Engineer: A proline in an exposed loop sits at the center of this site, on a cupin type-2 domain-containing protein from Xylariales. The binder is a nanobody, and both chains are numbered sequentially, without antibody numbering.

Target: MDITIDENEPEDSVDRYAMDTYVSGEEQLFIPPHWHKNHAEYLTVLEGRMEVSLDGQKVIVEAGDPPVLVARRVVHSIKSFEGERLVFRERPDPAGLYKAL

Starting nanobody: QVQLQESGGGLVQAGGSLRLSCAASGSISSFDSVGWYRQAPGKQRELVAAIYSDGSTTYANSVKGRFTISRDNAANTVYLQMNSLKPEDTAVYYCNVKTMVTVIVRESYWGQGTQVTVSS

A model of the two together, with the target as the first chain:
Amino acid sequence: MDITIDENEPEDSVDRYAMDTYVSGEEQLFIPPHWHKNHAEYLTVLEGRMEVSLDGQKVIVEAGDPPVLVARRVVHSIKSFEGERLVFRERPDPAGLYKAL
Amino acid sequence: QVQLQESGGGLVQAGGSLRLSCAASGSISSFDSVGWYRQAPGKQRELVAAIYSDGSTTYANSVKGRFTISRDNAANTVYLQMNSLKPEDTAVYYCNVKTMVTVIVRESYWGQGTQVTVSS
């Protein structure tokens, strides 16, 4: 997991903070169902594909797809595929370091 | 339905440059992402570069610093400038546009592909 801060962006900009998660394919990532009260997040696949569940509805998101908006209080989960490399980025809205700090 | 036509592929020596173009039959500004993918024989298709509706871009790590995606909305054309080409860049390159109908429902349109061959 790598955290990127673009200090040229205002502190309230969605573009200021990003967290990148790397899955080598030797393991399978599972982020269990959860939700966030105080922020939405944008999920972007940078390499590979992943399965996102949003309130029980599943979608496969691949690199090059538009970012997925996970609205506040939407129950979501993320799974990688066995044997497949995945890199994805999370950006909170409003901006902040909710998972890193 | 959108028609996409790629051009600009060909044979080039390592270290050379090519510029791919993708002409769309409709407005490219109406899509949520526009991009280039490639597929080498026996390999899975991979993203090369994409532009999203907010103007942000994504590049595969293997092409960062060498390739540049751009678009001309007035001409309904997407470009891929490929510099410092390597034999590993040899593939069929596909133009793609995507739209989100909903957060879950997505539509994707593909061109027929253009061959890029980089000789060592």
């Amino acid at each position: 997991m790598d955290i990127t801060i673009d200090e040229n962006e205002p502190e309230d900009s969605v573009d200021r903070y990003a967290m990148d998660t790397y899955v080598s394919g030797e393991e399978q990532l599972f982020i269990p169902p959860h939700w966030h009260k105080n922020h939405a997040e944008y999920l972007t696949v940078l390499e590979g594909r992943m399965e996102v569940s949003l309130d029980g509805q599943k979608v496969i998101v691949e690199a090059g797809d538009p970012p997925v908006l996970v609205a506040r209080r939407v129950v979501h989960s993320i799974k990688s595929f066995e044997g497949e490399r995945l890199v994805f980025r999370e950006r909170p809205d409003p901006a902040g370091l909710y998972k890193a700090l | 339905q959108v028609q996409l036509q790629e051009s600009g592929g060909g044979l080039v020596q390592a270290g050379g440059s090519l510029r791919l173009s993708c002409a769309a039959s409709g407005s490219i500004s109406s899509f949520d992402s526009v991009g280039w993918y490639r597929q080498a024989p026996g390999k899975q298709r991979e993203l090369v570069a994409a532009i999203y509706s907010d103007g942000s871009t994504t590049y595969a790590n293997s092409v960062k610093g060498r390739f540049t995606i751009s678009r001309d909305n007035a001409a309904n054309t997407v470009y891929l400038q490929m510099n410092s080409l390597k034999p590993e860049d040899t593939a069929v390159y596909y133009c793609n546009v995507k739209t989100m109908v909903t957060v879950i429902v997505r539509e994707s349109y593909w061109g027929q592909g253009t061959q890029v061959t980089v000789s060592s």

Analyst: That is the target's Pro66, in a loop running Ala63, Gly64, Asp65, Pro66, Pro67. All three of the nanobody's CDR loops touch it. Every structure and binding effect here is computed, not measured.

Engineer: Mutations are always in the binder, and each variant is compared with the incumbent, the best design so far. What do Ser33His, Tyr52Gly, Thr58Ile and Lys98Tyr do together? On the target, Ser33 hydrogen-bonds to Gly64's backbone and touches Pro66, Tyr52 covers Pro66 and Pro67, Thr58 meets Leu46, and Lys98 lies along Gly64 to Pro66.

Analyst: Predicted binding is far weaker, and the nanobody has no reliable placement. With several interface residues changed, none can be singled out.

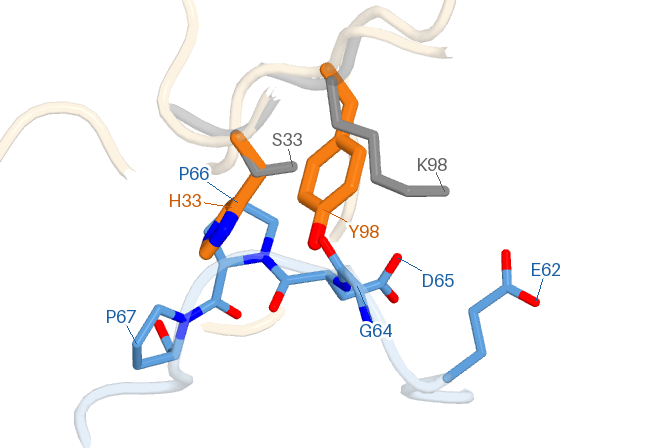
Lys98Tyr and Ser33His overlaid on the earlier pose near target Gly64 to Pro67, with old side chains gray, new ones orange and target residues blue. Each close-up shows one of several predicted models, with close polar atoms joined by dashes; the description keeps to bonds found in a majority of the models.

Engineer: And Ser33Trp with Thr58Ile, replacing the Gly64 hydrogen bond donor and the Leu46 contact?

Analyst: The pair is expected to hurt badly, with no trustworthy pose. Tryptophan may be too large to sit against the target's backbone, though neither mutation is isolated.

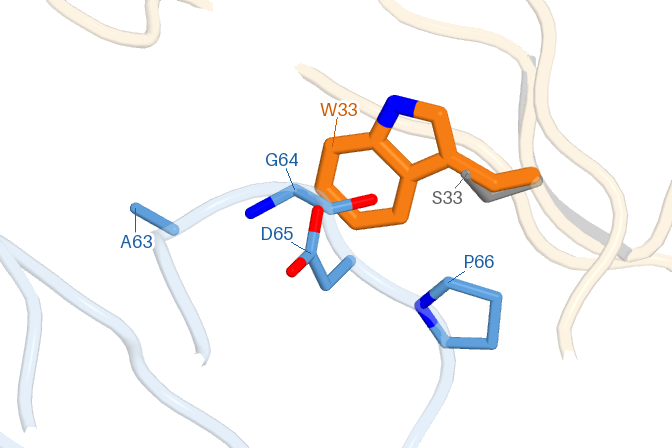
Ser33Trp overlaid on the earlier pose beside target Ala63 to Pro66.

Engineer: What about Tyr52His alone, in CDR2, where the ring rests on the target's two prolines?

Analyst: It is much less likely to bind, by the model, and the docking becomes uncertain. Aromatic rings stack well on proline, and this design may depend on the larger ring.

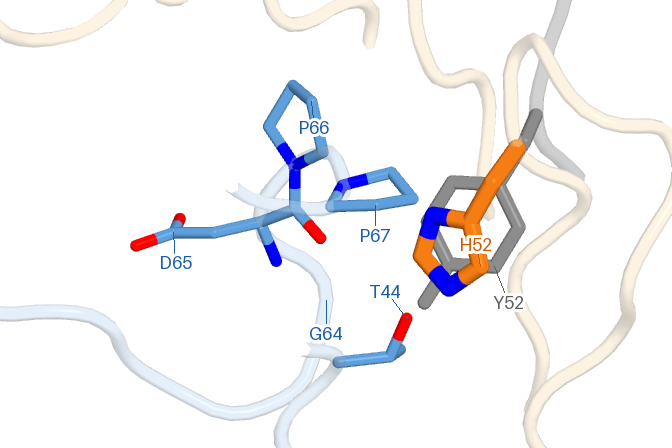
Tyr52His near target Thr44, Pro66 and Pro67.

Engineer: Thr58Val swaps a hydroxyl for a methyl beside target Leu46. Does that matter?

Analyst: Predicted binding is about the same, so the incumbent stays. Valine keeps the Leu46 contact, probably because it has nearly threonine's shape.

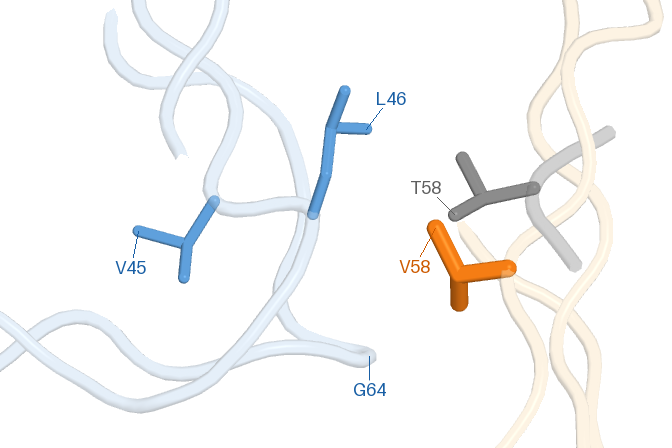
Thr58Val beside target Val45, Leu46 and Gly64.

Engineer: Take Ser33Phe with Arg106Phe. Ser33 holds target Gly64, while Arg106, in CDR3, forms a salt bridge with Asp65 and a hydrogen bond to Pro66's backbone.

Analyst: Predicted binding falls sharply, leaving no dependable pose. Phenylalanine can make none of those polar bonds, but either position could be responsible.

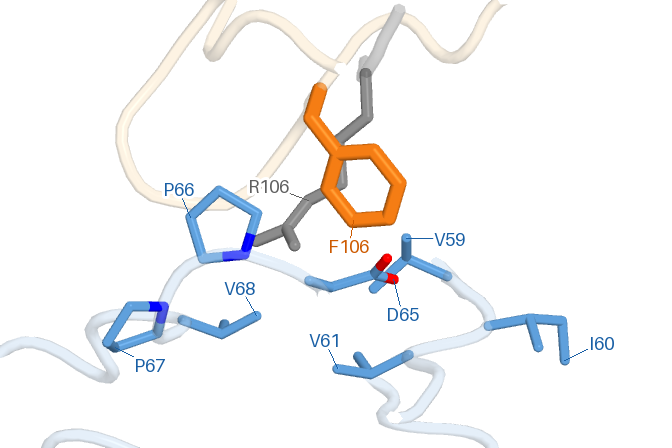
Arg106Phe near target Val59, Asp65, Pro66 and Val68.

Engineer: What if Arg106Gly simply removes the side chain that bonds to Asp65 and Pro66?

Analyst: By the model, it is about as likely to bind, and the incumbent stands. Gly106 makes no lasting contact, and binder Ile104 loses target Gln57. The salt bridge seems dispensable, perhaps because water competes for exposed charges.

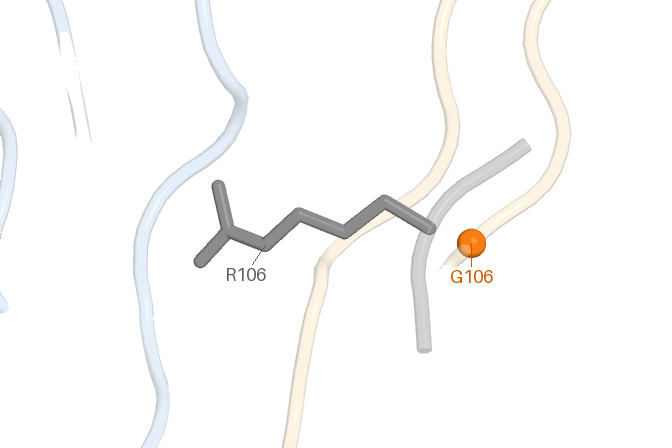
Arg106Gly with the old binder overlaid on the new pose, and no target residue near enough to draw.

Engineer: How about Asp32Gln, Ser33Asn, Ala50Gly and Tyr52Phe? Asp32 touches target Pro66, Ser33 bonds to Gly64, Ala50 grazes Gly64, and Tyr52 covers the prolines.

Analyst: Together they are expected to hurt greatly, and no clear pose emerges. Each looks modest, but all border the same short target loop, so small misfits may add up.

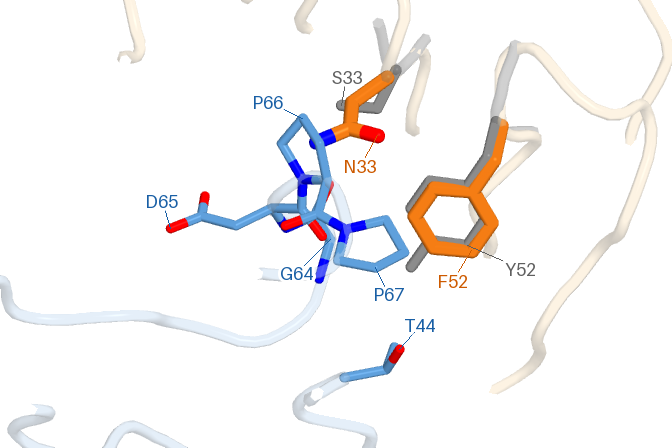
Tyr52Phe and Ser33Asn overlaid on the earlier pose near target Thr44 and Gly64 to Pro67.

Engineer: Now Thr58Val, Val103Pro, Ile104Val and Arg106Ile. In that order, the old residues meet target Leu46, Leu54, the Gln57 and Val59 pair, and the Asp65 and Pro66 pair.

Analyst: Predicted binding is stronger, and this becomes the incumbent. Val58 and Val104 keep their partners, Pro103 only brushes Leu54 and Val68, and Ile106 rests against Asp65 and Pro66. Binder Tyr52 gains contact with Asp65, including a hydrogen bond to its backbone. Proline may stiffen CDR3, but the credit belongs to the set.

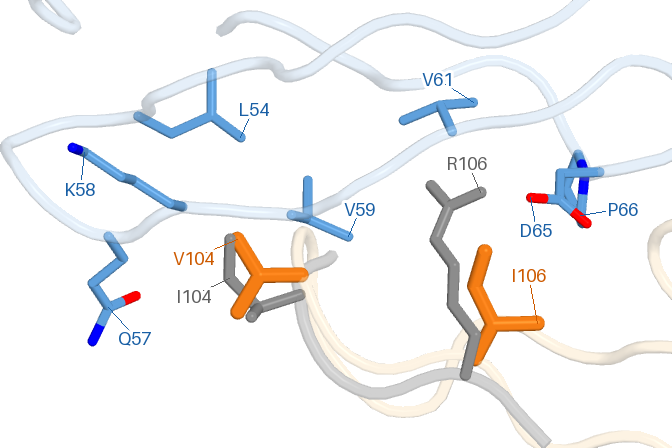
Ile104Val and Arg106Ile near target Leu54, Gln57, Val59, Asp65 and Pro66.

Engineer: From there, what of Asp32Glu with Ile106Asn? Both old residues touch target Pro66, and Ile106 also touches Asp65.

Analyst: That variant is far less likely to bind, by the model, and lacks a settled pose. Position 106 tolerated glycine earlier, which makes the longer acid at 32 a suspect, without proving it.

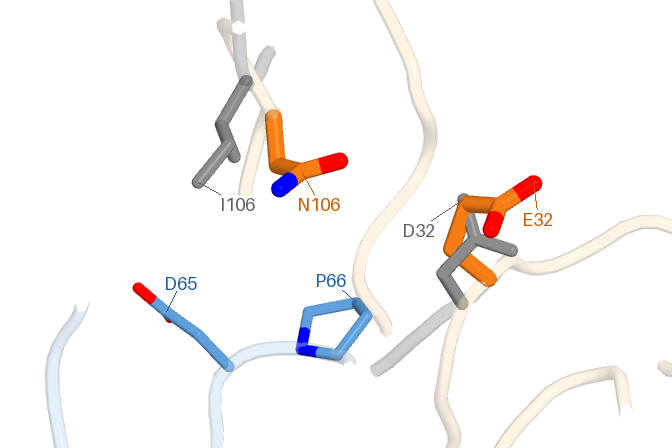
Ile106Asn and Asp32Glu near target Asp65 and Pro66.

Engineer: And Ile106Arg, restoring arginine where isoleucine meets Asp65 and Pro66?

Analyst: It is expected to make little difference, so Ile106 stays. Arginine touches Pro66 without regaining its salt bridge. Binder Tyr52 loses its packing against Asp65 and Pro66, and Lys98 its packing against Asp65. Isoleucine alone therefore seems not to explain the earlier gain.

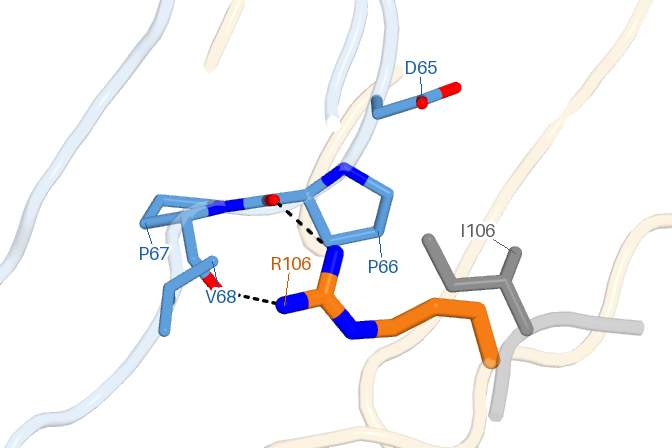
Ile106Arg beside target Asp65 to Val68.

Engineer: Tyr52 now touches target Thr44 and Gly64 through Pro67, with that bond to Asp65's backbone. What does Tyr52Arg do?

Analyst: Predicted binding hardly moves, and the incumbent remains. Arginine lies against Thr44 and Pro67 and hydrogen-bonds to Val45's backbone. Binder Asp54 gains Pro67, while Val58 loses Leu46. New contacts may roughly offset lost ones.

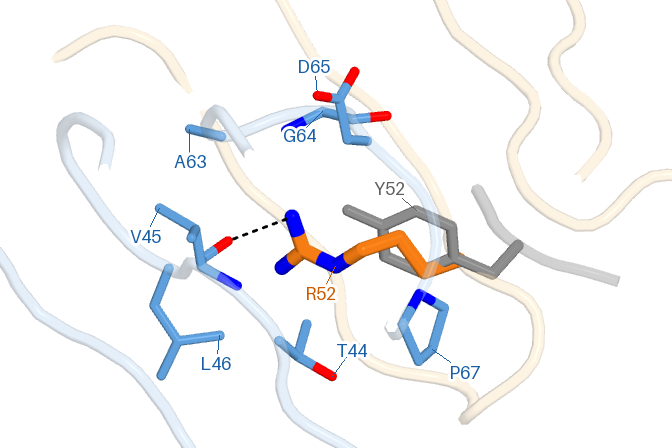
Tyr52Arg near target Thr44, Val45, Asp65 and Pro67.

Engineer: What about Asp32Asn, turning the CDR1 acid beside target Pro66 into an amide?

Analyst: This is expected to hurt severely, and the placement becomes unreliable. The Pro66 contact doesn't explain that, since the shapes are so similar. The carboxylate might help organize the binder's own loops.

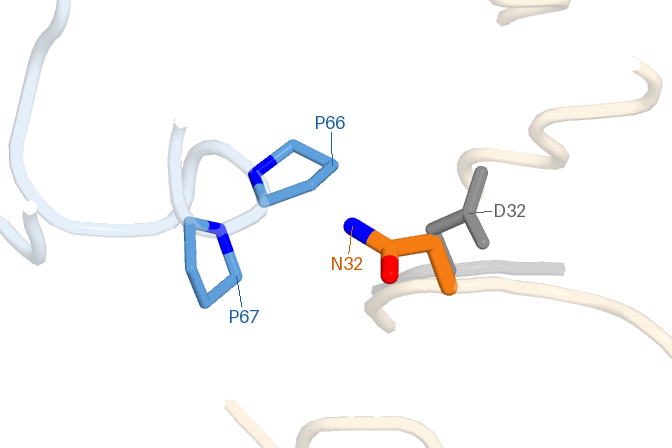
Asp32Asn overlaid on the earlier pose beside target Pro66 and Pro67.

Engineer: How does Tyr52His fare in this incumbent, where tyrosine spans target Thr44 and Gly64 to Pro67?

Analyst: Here it is more likely to bind, by the model, and becomes the incumbent. Histidine keeps only Pro67, so contacts don't explain the gain. The same mutation was very damaging in the starting design; the intervening changes may have reduced reliance on tyrosine.

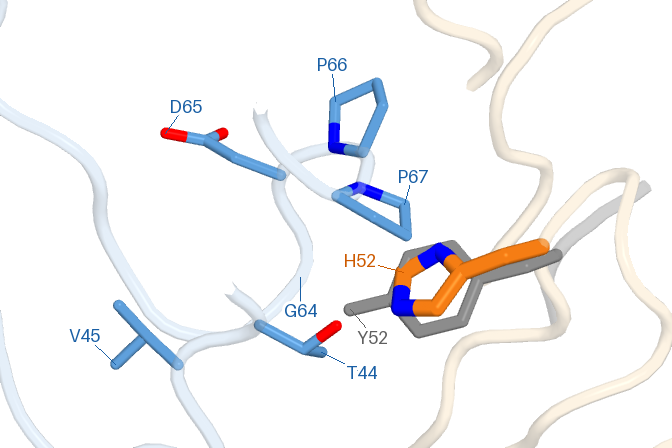
Tyr52His near target Thr44, Val45 and Gly64 to Pro67.

Engineer: Lys98, in CDR3, lies along target Gly64 to Pro66 and now forms a salt bridge with Asp65. What happens with Lys98Glu?

Analyst: Predicted binding is much weaker, with no credible pose. The likely cause is repulsion, since an acid now faces Asp65 in place of a positive partner.

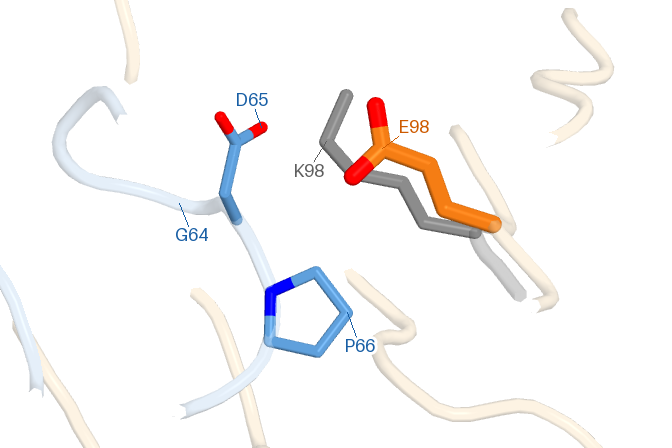
Lys98Glu overlaid on the earlier pose beside target Gly64, Asp65 and Pro66.

Engineer: And His52Thr with Thr99Ser? His52 touches target Pro67, and Thr99 has no persistent contact.

Analyst: The pair is expected to help, and both carry forward into a new incumbent. Thr52 meets Thr44 and Pro67, while Ser99 skims Pro66. Binder Asp54 gains contact with Thr44 and Pro67 and a hydrogen bond to Thr44, though Lys98 loses its packing on Gly64 and Asp65. A smaller residue at 52 may let CDR2 settle closer, but Ser99 could contribute too.

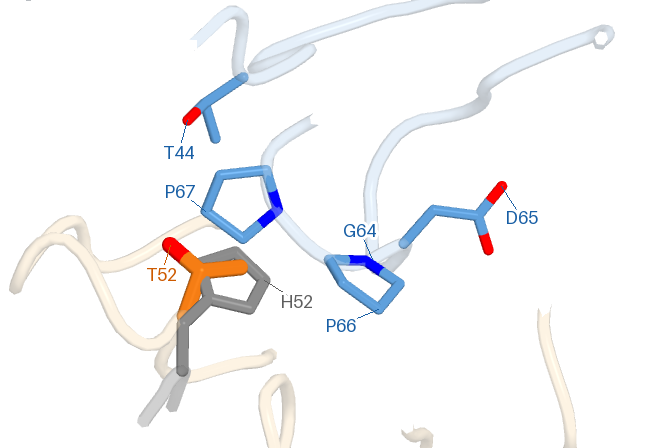
His52Thr near target Thr44, Pro66 and Pro67.

Engineer: What about Asp32Asn with Val58Thr, at the contacts with target Pro66 and Leu46?

Analyst: By the model, binding is far less likely. Both contacts survive and binder Met100 gains Val68, while Asp54 loses its packing against Thr44. Those shifts explain little. Earlier single mutations point toward Asn32, since threonine and valine were interchangeable at 58.

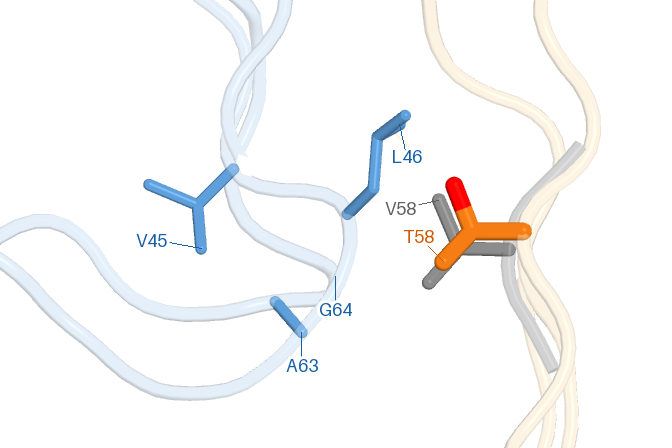
Val58Thr beside target Val45, Leu46, Ala63 and Gly64.

Engineer: Binder Asp54 now hydrogen-bonds to target Thr44, touches Pro67, and holds Arg91 through a salt bridge and a backbone hydrogen bond. What does Asp54Arg do?

Analyst: Predicted binding is essentially unchanged, so Asp54 stays. Arginine reaches target Val14 and Tyr42, forms a salt bridge with Asp15 and keeps the backbone bond to Arg91. Binder Thr52 loses Thr44. With both charges nearby on the target, either sign apparently finds a partner.

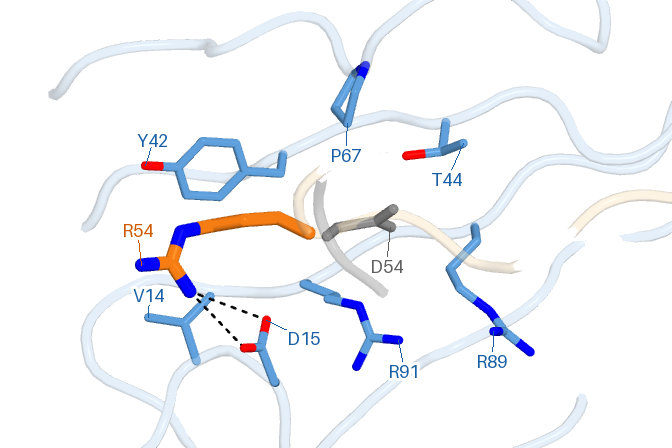
Asp54Arg among target Val14, Asp15, Tyr42, Thr44 and Arg91.

Engineer: And Ser33Ile alone, where serine bonds to target Gly64's backbone and touches Pro66?

Analyst: It is expected to hurt a great deal, and no stable placement is found. Isoleucine lacks the hydroxyl and adds branched bulk, so it probably both loses the bond and crowds the loop.

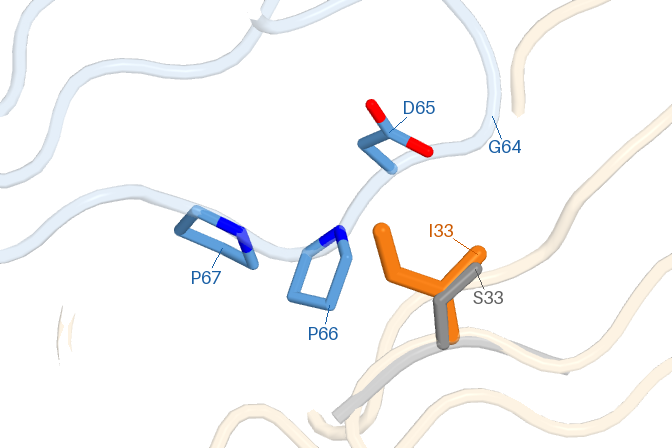
Ser33Ile overlaid on the earlier pose beside target Gly64 to Pro67.

Engineer: What of Asp32His, Ser33Asp, Ser53Gly and Ser99Arg? Asp32 and Ser33 touch target Pro66, Ser33 bonds to Gly64, and Ser53 and Ser99 lightly brush Pro67 and Pro66, respectively.

Analyst: Predicted binding is far weaker, and the pose is unresolved. Changes at 32 and 33 have each been costly alone, so they plausibly suffice, though the other two may add to the damage.

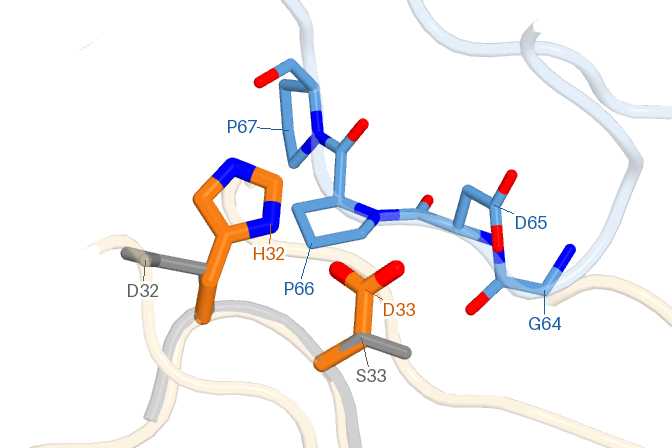
Ser33Asp and Asp32His overlaid on the earlier pose near target Gly64 to Pro67.

Engineer: Which design comes out best overall?

Analyst: The incumbent carrying Tyr52Thr, Thr58Val, Thr99Ser, Val103Pro, Ile104Val and Arg106Ile. Its predicted binding is far stronger than the start's, and its interface is modelled with confidence.

Final nanobody: QVQLQESGGGLVQAGGSLRLSCAASGSISSFDSVGWYRQAPGKQRELVAAITSDGSTVYANSVKGRFTISRDNAANTVYLQMNSLKPEDTAVYYCNVKSMVTPVVIESYWGQGTQVTVSS

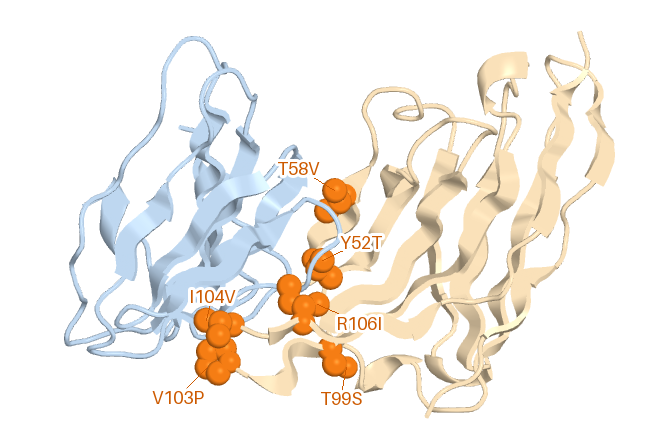
The whole final complex, with the target pale blue, the binder pale orange and side chains that differ from the start as orange spheres.

Engineer: So what does this target want from a binder?

Analyst: The predictions favor a close fit around target Pro66, made by binder Asp32, Ser33, Lys98, Met100 and Ile106. Keep aspartate at 32, the small hydrogen-bonding serine at 33 and lysine at 98.

In CDR2, they favor compact Thr52 against target Thr44 and Pro67, although the preference at 52 depends on the rest of the binder. Position 54 accepts an acid paired with target Arg91 or an arginine paired with Asp15. Nonpolar side chains flank the center: binder Val58 on target Leu46, Leu47 on Ala63 and Gly64, and Val104 on Leu54, Gln57 and Val59. Binder Ser56 and Asn61 add hydrogen bonds to target Arg89 and Glu47, though neither is tested by mutation.

Position 106 is tolerant, and a salt bridge there brings no predicted advantage. Avoid bulk at 33, an acid at 98 and even a conservative amide at 32.